# Side-chain swaps in a minibinder against a bacterial YCII-related domain

A binder at this site had to cover exposed aromatic and methionine side chains while accommodating the lysines, glutamates and glutamines around them. Burying nonpolar surface is generally favorable, but stripping water from a polar group is costly unless it finds a new partner. The target was a bacterial YCII-related domain-containing protein, and the binder was a 92-residue minibinder. All structures and changes in binding were computed, not observed experimentally.

Target sequence: MKRFLATYMGSPNSSKKAEWDKLPEEQRKSLEKAGMEAWQKWGQEHHKAIVDMGAPIGKTKLANKDGISNSHNMITAFTVVEAESHEAAAKMFVNHPHFTIFPGESVEIMECLPMPTQK

Starting binder: SLEDKISKIVVDVMEEIMDDGDYDSYDELYNDAARRIRKKVRKFVDDDDEEAEELLKRYTSSLFWFLLLFATMFNGDDDDDDDDLLRFLRRR

The two are predicted to dock like this:
């Protein structure tokens, strides 16, 4: 089994978010409920493969040659999964509610490369 | 199943909190959410059910996960550190 970092990508400035913000309140609340239900079902379906449920991601600080500043990136949350291959890990996220119900953009899946252990 | 019932209860409690939640701290929010979930679950199980307790802990944490996600994903560019979720709930 290999380990993969999955990042839930999204932006408050995207066109999907703008369209979401224009929805009538009742429709938006209905989609929020459906999305949470679908995401919980996804978590139940893949429970054994989820190594770390992860967390939503807060504000970004940038550290570079000029010191510390505020910044932005598109990562809204992460999880860590295990699978036999990169393709198998990516298939877990096909039709994920993050981008099919909620106004998220995509999920990016990257192998956590194995690190040698100390003897 | 018991897990399906608890999962649905957690969604219902999330809606309640998003409709009328006004909290001064994350601890207050968490304790109130846990209280609401336990009250609804007690209609189906006894207090000493170990499976129910494990599910309650897991799904209460998932509720907090989703509330934080909503606060960050849907309200975008607020610059405050620790109370973005609390402010998000008040503004709804």
């Amino acid at each position: 089994m290999k380990r993969f970092l999955a990042t839930y990508m999204g932006s408050p400035n995207s066109s999907k978010k703008a369209e979401w913000d224009k929805l009538p309140e009742e429709q938006r609340k209905s989609l929020e409920k459906a999305g949470m239900e679908a995401w919980q079902k996804w978590g139940q379906e893949h429970h054994k493969a989820i190594v770390d449920m992860g967390a939503p991601i807060g504000k970004t600080k940038l550290a570079n040659k000029d010191g510390i500043s505020n910044s932005h990136n598109m990562i809204t949350a992460f999880t860590v999964v295990e699978a036999e291959s990169h393709e198998a890990a990516a298939k877990m996220f096909v039709n994920h509610p993050h981008f099919t119900i909620f106004p998220g953009e995509s999920v990016e899946i990257m192998e956590c490369l194995p690190m040698p252990t100390q003897k | 199943s018991l897990e399906d019932k608890i999962s649905k209860i957690v969604v219902d409690v999330m809606e309640e909190i998003m409709d009328d939640g006004d909290y001064d701290s994350y601890d207050e929010l968490y304790n109130d959410a846990a209280r609401r979930i336990r009250k609804k679950v007690r209609k189906f199980v006894d207090d000493d059910d170990e499976e129910a307790e494990e599910l309650l802990k897991r799904y209460t944490s998932s509720l907090f996960w989703f509330l934080l996600l909503f606060a960050t994903m849907f309200n975008g560019d607020d610059d405050d550190d620790d109370d973005d979720l609390l402010r998000f709930l008040r503004r709804r």

In the starting model, binder helix 1 lay along the target helix bearing Lys29, Lys33, Met36, Gln40 and Gln44. Binder helix 3 reached the target's Trp39, Pro56 and Phe102, and an acidic stretch after it approached the target's Lys59. Each round applied one or more swaps to the running best, initially this design.

## Round 1: R58N/S62I

In binder helix 3, Arg58 rested against the target's His47, and Ser62 grazed the target's Gln40. The R58N/S62I variant's affinity was estimated to be far lower than that of the running best.

The complex could not be modelled with confidence, so no new contacts could be assigned. Shortening the arginine or crowding Gln40 with a branched side chain might have been responsible. Neither swap was kept.

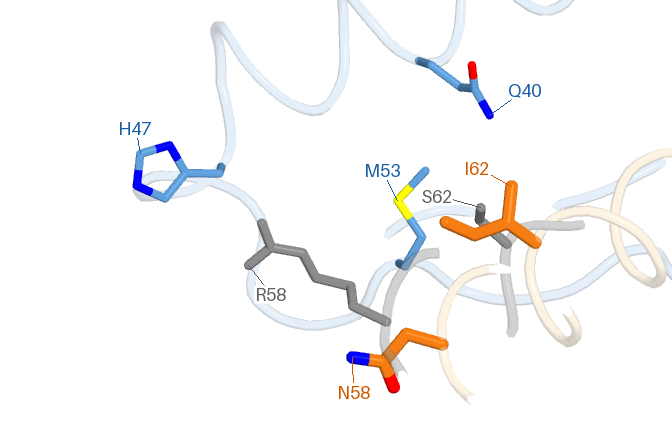
S62I and R58N near target Gln40, His47 and Met53, with old side chains in gray, new ones in orange and target residues in blue. These views use one predicted model apiece and draw its polar contacts as dashes; only those that persist from model to model count as bonds in the text.

## Round 2: W65F

Binder Trp65, in helix 3, lay against the target's Trp39, Gly54, Ala55, Pro56 and Ala77 and hydrogen-bonded to the Gly54 backbone. In the prediction, W65F proved inconsequential.

Phenylalanine touched the same residues without the hydrogen bond, while binder Ser62 gained one to the target's Gln40. Aromatic packing therefore seemed to matter more here than the indole NH. Trp65 stayed.

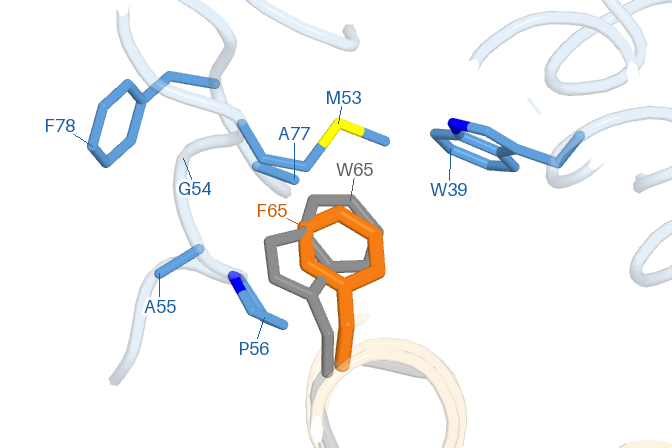
W65F among target Trp39, Gly54, Ala55, Pro56 and Ala77.

## Round 3: F70R/D79Q

Binder Phe70, in helix 3, contacted the target's Phe102, while loop residue Asp79 only brushed the target's Lys59. Per the model, binding moved downward after F70R/D79Q.

Arg70 formed a salt bridge with the target's Glu32 but also approached its like-charged Arg28. Binder Arg92 traded its bridge to Glu32 for one to the target's Glu25, and Gln79 made no lasting contact. Exchanging nonpolar contact for mixed electrostatics probably hurt, although the swaps were not separated. Both were dropped.

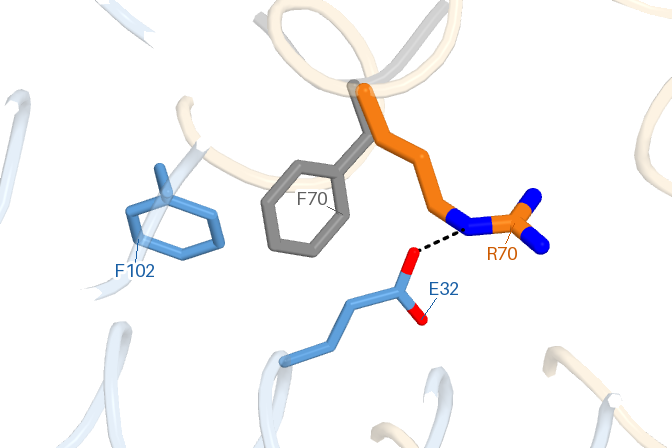
F70R beside target Glu32 and Phe102.

## Round 4: E15M/L68K/D77K

Binder Glu15 (helix 1) lay against the target's Lys33, Leu68 (helix 3) met the target's Pro56, and Asp77 (loop) had no consistent partner. The affinity of E15M/L68K/D77K was estimated to exceed that of the running best.

Met15 spread across the target's Lys29, Glu32, Lys33 and Met36. Lys68 retained the Pro56 contact, and Lys77 skimmed the target's Lys59. A flexible methionine plausibly suited both Met36 and the aliphatic stems of the charged residues, but no swap could be credited alone. All three were carried forward.

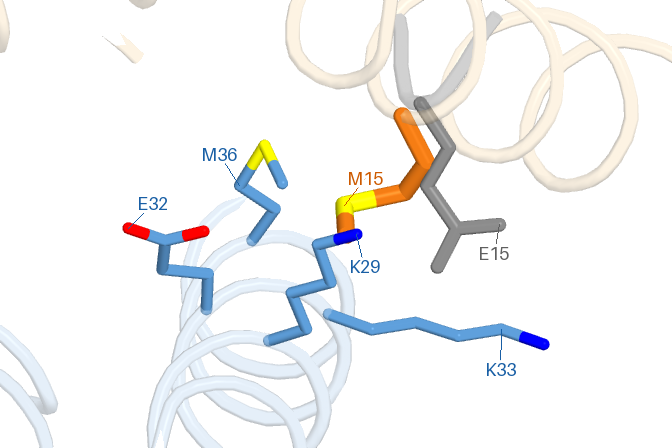
E15M with target Lys29, Glu32, Lys33 and Met36.

## Round 5: F66I

In the running best, Phe66 of binder helix 3 leaned on the target's Trp39. The computed effect of F66I was negligible.

Isoleucine kept that contact, suggesting that a nonpolar side chain sufficed without a ring. Nearby packing was redistributed: binder Leu63 reached the target's Met36, for example, while Met14 and Phe70 left it. Phe66 was retained.

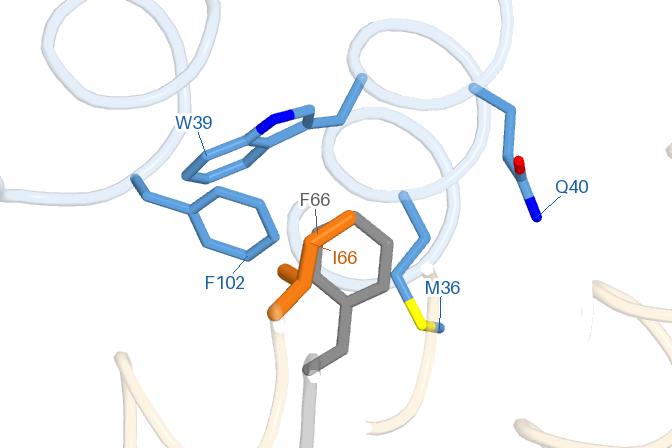
F66I near target Met36, Trp39, Gln40 and Phe102.

## Round 6: K77H

Binder loop residue Lys77 made only glancing contact with the target's Lys59. After K77H, modelled binding moved neither up nor down.

Histidine was equally peripheral, which implied little need for a full positive charge here. The running best was unchanged.

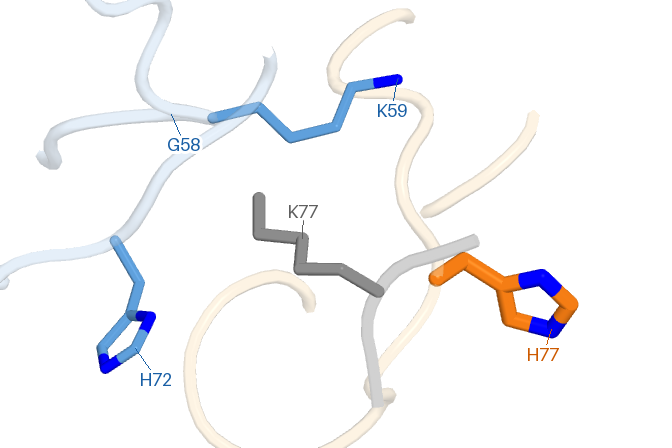
K77H near target Gly58, Lys59 and His72.

## Round 7: F66Y

F66Y added a hydroxyl to the helix 3 ring that adjoined the target's Trp39. The variant's predicted affinity was lower than that of the running best.

Tyr66 touched both Trp39 and the target's Gln40 but formed no hydrogen bond to the target. Since isoleucine had been tolerated, the likely cost was an unpaired polar group or extra length in a nonpolar position. The swap was discarded.

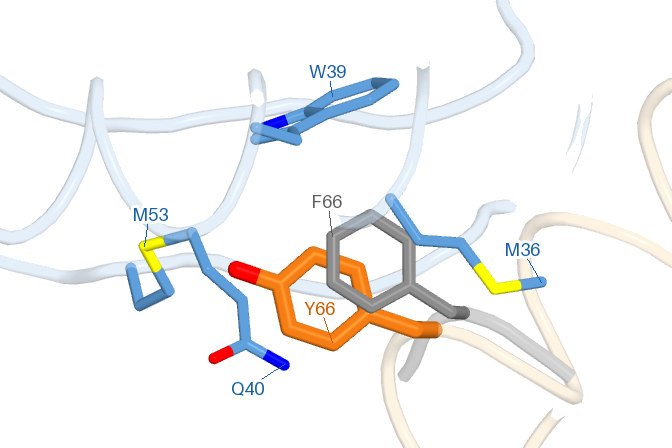
F66Y with target Met36, Trp39, Gln40 and Met53.

## Round 8: S7D

Binder Ser7, in helix 1, hydrogen-bonded to the target's Gln40. The prediction rated S7D strongly detrimental.

Asp7 pressed against Gln40 and hydrogen-bonded to the target's Gln44 instead. The contacts alone did not explain so large a loss, though partly burying a carboxylate between neutral amides may have been expensive. Ser7 remained.

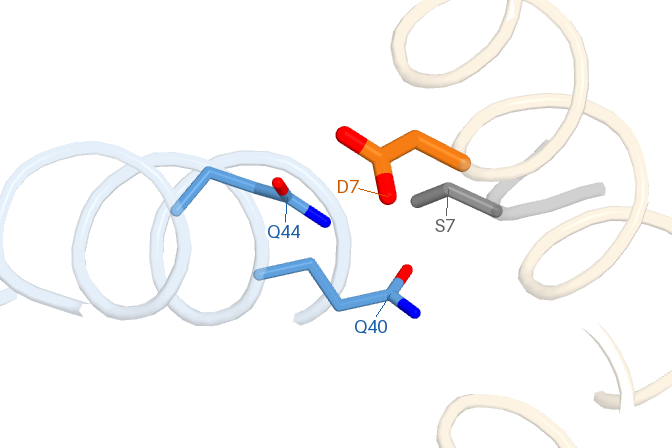
S7D beside target Gln40 and Gln44.

## Round 9: S7L

S7L placed a larger, nonpolar side chain where binder Ser7 bonded to the target's Gln40. Modelled binding moved downward.

Leu7 contacted the target's Gln40, Lys41 and Gln44 but could not hydrogen-bond with them. Together with S7D, this suggested that the polar patch preferred a small, uncharged neighbor. Leucine was not adopted.

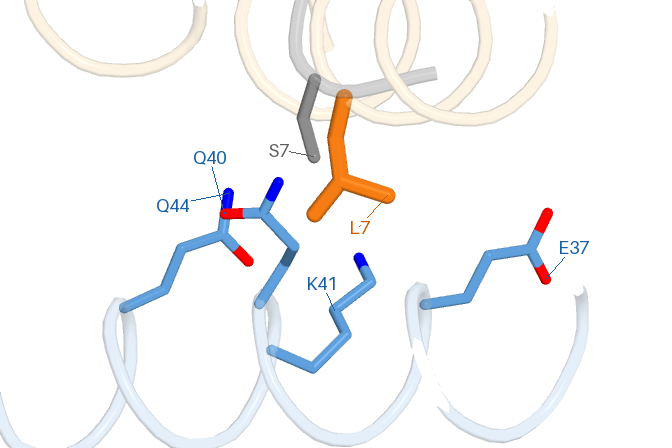
S7L with target Glu37, Gln40, Lys41 and Gln44.

## Round 10: L63G/T72V

In binder helix 3, Leu63 had no persistent target contact, and Thr72 just reached the target's Ile57. The L63G/T72V variant's affinity was estimated to be higher than that of the running best.

Val72 settled against the target's Thr76, and binder Met73 gained contacts with the target's His98 and Pro103. Gly63 made no steady contact, and binder Ser7 lost its hydrogen bond. Replacing threonine's hydroxyl with a methyl may have seated the end of the helix better, although an indirect effect of glycine remained possible. Both swaps were kept.

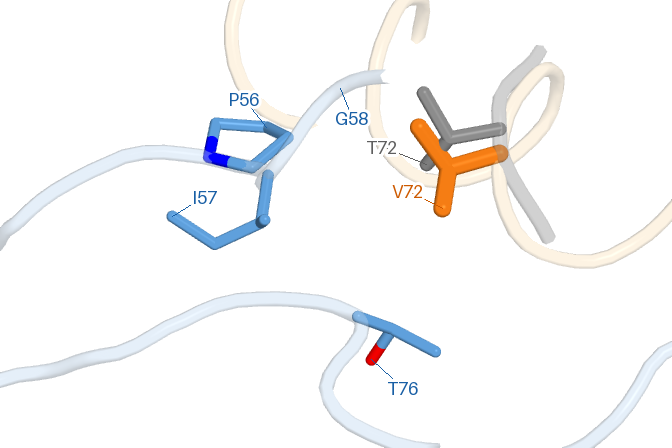
T72V near target Pro56, Ile57, Gly58 and Thr76.

## Round 11: L69P/G76N/D82E

Binder Leu69, in helix 3, nestled among the target's Trp39, Pro56 and Thr76. In the following loop, Gly76 grazed the target's Pro12, and Asp82 had no regular partner. The computed verdict on L69P/G76N/D82E was detrimental.

The binder shifted, and Pro69 met the target's Met36, Trp39 and Phe102. Binder Trp65 lost its Trp39 contact and its hydrogen bond to the target's Gly54, while Asn76 and Glu82 made only marginal contacts. Proline, which lacks a backbone NH and distorts helices, was the likeliest cause, though not an isolated one. The set was rejected.

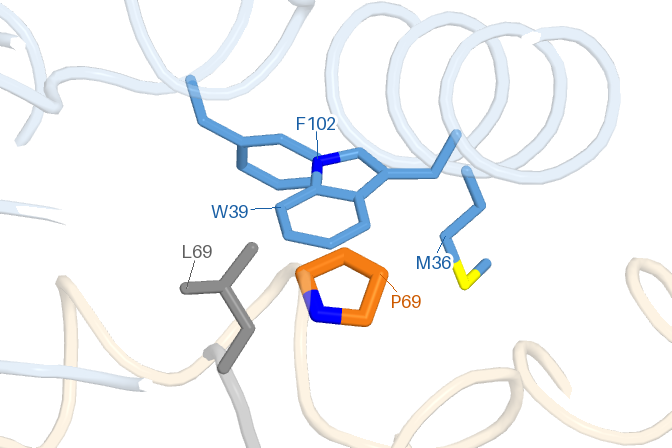
L69P with target Met36, Trp39 and Phe102, the old binder overlaid on the new pose.

## Round 12: E3D/V10K/S62N

Binder Glu3 (helix 1) lay against the target's Gln44, while Val10 (helix 1) and Ser62 (helix 3) lightly touched the target's Gln40. Per the model, binding fell sharply after E3D/V10K/S62N.

Asp3 hydrogen-bonded to Gln44, Lys10 contacted and bonded to Gln40, and Asn62 had no stable partner. The new bonds may not have repaid the cost of confining a lysine at the interface, but the blame could not be apportioned. None of the swaps was retained.

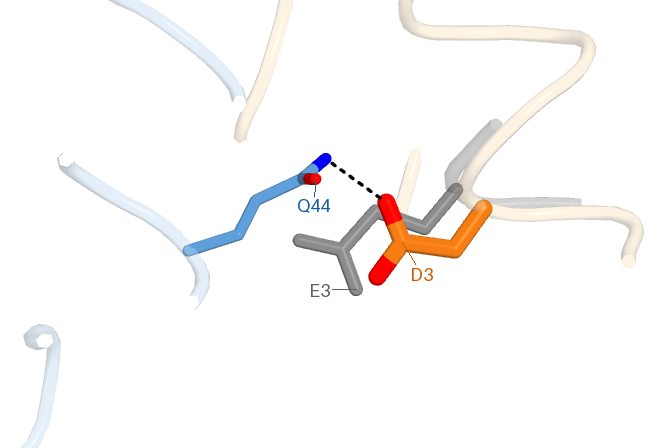
E3D beside target Gln44.

## Round 13: F70L

By this stage, Phe70 of binder helix 3 contacted the target's Met36 and Phe102. The predicted affinity of F70L was close to that of the running best.

Leucine held Phe102 but not Met36. Set beside the arginine variant, this suggested that nonpolar character mattered more than aromaticity. Phe70 stayed.

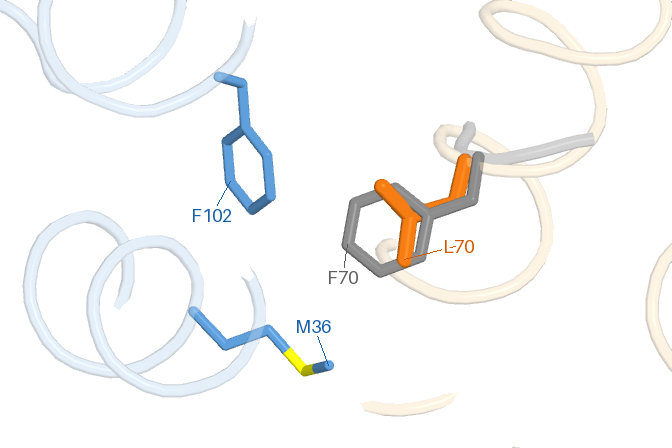
F70L with target Met36 and Phe102.

## Round 14: S7T/K77S/D82E

Binder Ser7 now only brushed the target's Gln40 and Gln44. In the binder loop, Lys77 skimmed the target's Asn73, and Asp82 lacked a steady contact. The model judged S7T/K77S/D82E inconsequential.

Thr7 rested on Gln40, while Ser77 and Glu82 found no lasting partners. Binder Asp84 gained a salt bridge to the target's Lys59 as Asp78 lost a backbone hydrogen bond to it. Barring offsetting effects, position 7 accepted another small hydroxyl residue and the loop was permissive. The running best stood.

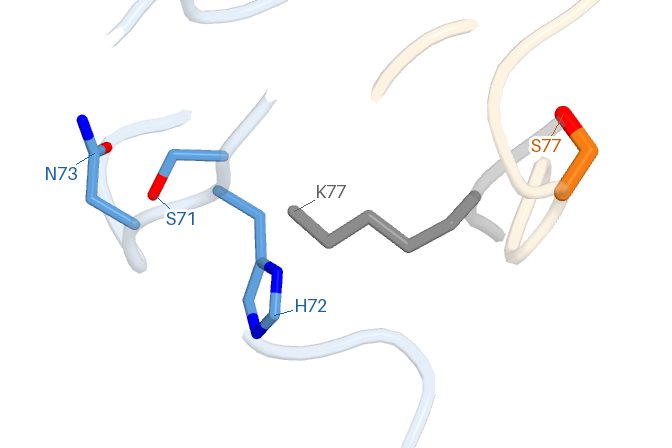
K77S near target Ser71, His72 and Asn73.

## Round 15: V11Q

Binder Val11, in helix 1, fitted among the target's Lys33, Met36 and Glu37. With V11Q, modelled binding moved steeply downward.

Gln11 gave up Lys33 and reached the target's Gln40, forming a hydrogen bond. Binder Met15 lost contact with Met36, and Glu3 with the target's Gln44. The longer, polar side chain probably disturbed a close nonpolar fit between the helices. Val11 was retained.

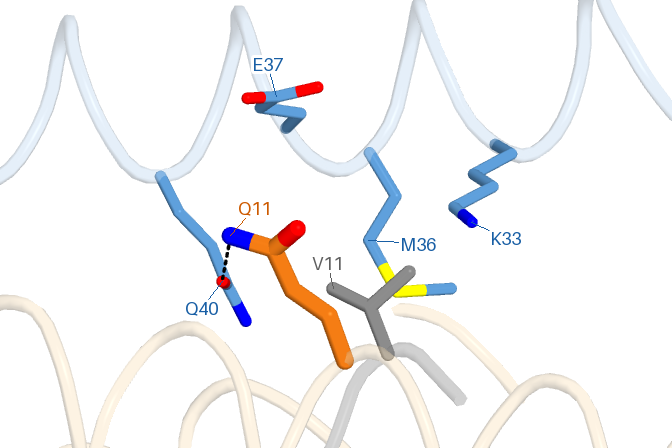
V11Q among target Lys33, Met36, Glu37 and Gln40.

## Round 16: S61R

Ser61, in binder helix 3, had no sustained contact with the target. The S61R variant's affinity was estimated to be higher than that of the running best.

Arg61 made only fleeting contact with the target's Gly54, too little to explain the gain. Arginine's greater helix propensity might have contributed. The swap was carried forward.

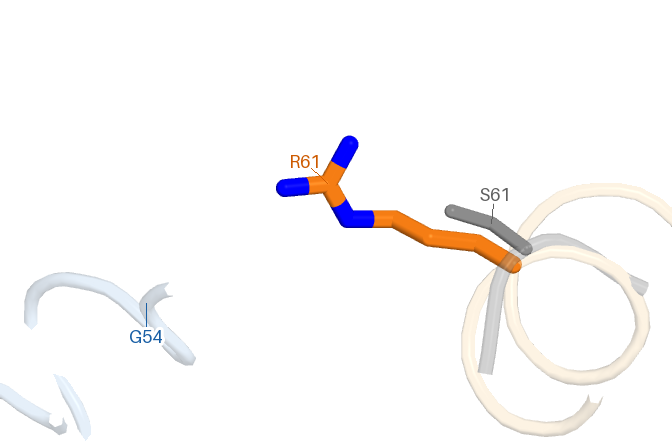
S61R beside target Gly54.

## Round 17: Y59N/S62M

In binder helix 3, Tyr59 covered the target's Gln40 and hydrogen-bonded to its Gln44, while Ser62 bonded to Gln40. The predicted effect of Y59N/S62M was detrimental.

Asn59 kept the Gln44 bond but lost the ring's packing. Met62 contacted Gln40 and the target's Met53 without serine's hydrogen bond. Either loss could have mattered, and both swaps were dropped.

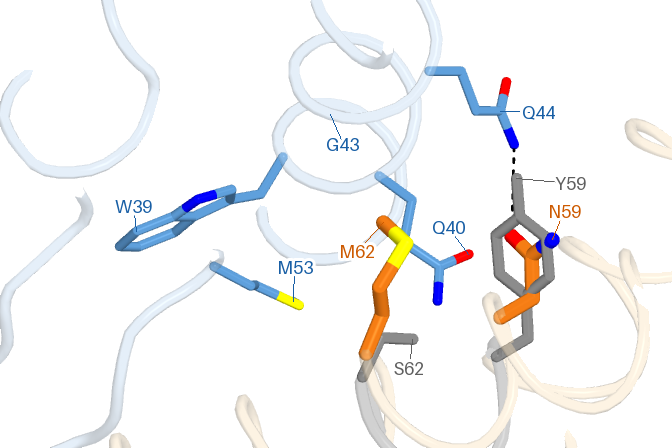
S62M and Y59N with target Trp39, Gln40, Gly43, Gln44 and Met53.

## The resulting design

The overall best came from round 16 and carried E15M/S61R/L63G/L68K/T72V/D77K. It was predicted to bind far better than the starting design, with a confidently modelled interface.

Final binder: SLEDKISKIVVDVMMEIMDDGDYDSYDELYNDAARRIRKKVRKFVDDDDEEAEELLKRYTRSGFWFLKLFAVMFNGKDDDDDDDLLRFLRRR

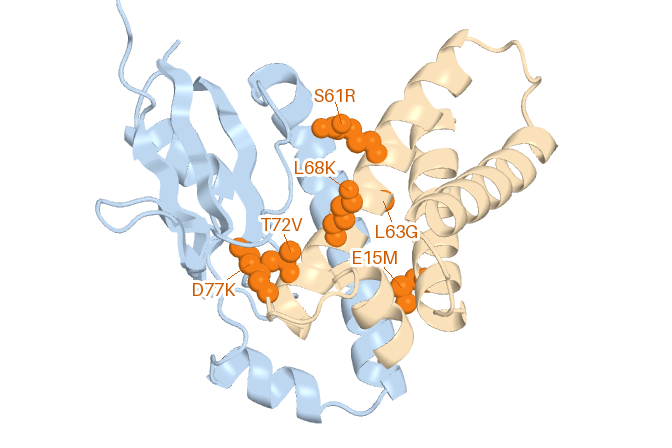
The final complex, with the target in pale blue, the binder in pale orange and side chains that differ from the start as orange spheres.

## What the predictions favored at this site

The predictions favored a nonpolar core on binder helix 3. It comprised an aromatic residue at 65 against the target's Trp39 and Gly54–Pro56, leucine at 69, and hydrophobic residues at 66 and 70, where rings were optional. Binder Val72, Met73 and Phe74 extended it toward the target's Thr76, Pro103 and Trp20, although the last two binder positions were never varied. On helix 1, compact Val11 and flexible Met15 covered the target's Met36 and neighboring aliphatic stems. Met15 and Val72 each arrived with other swaps.

Facing the target's Gln40 and Gln44, the models favored a small, uncharged hydroxyl residue at binder position 7, along with the original Tyr59 and Ser62. Every variant that enlarged Ser62 was predicted to bind worse, though always with accompanying swaps. Arginine was favored at 61 for unclear reasons, and loop position 77 was tolerant.

The predictions disfavored aspartate or leucine at binder position 7, glutamine at 11 and tyrosine at 66. Less certainly, they disfavored lysine at 10, proline at 69 and arginine at 70. A new hydrogen bond or salt bridge did not rescue predicted binding when it came at the expense of nonpolar fit.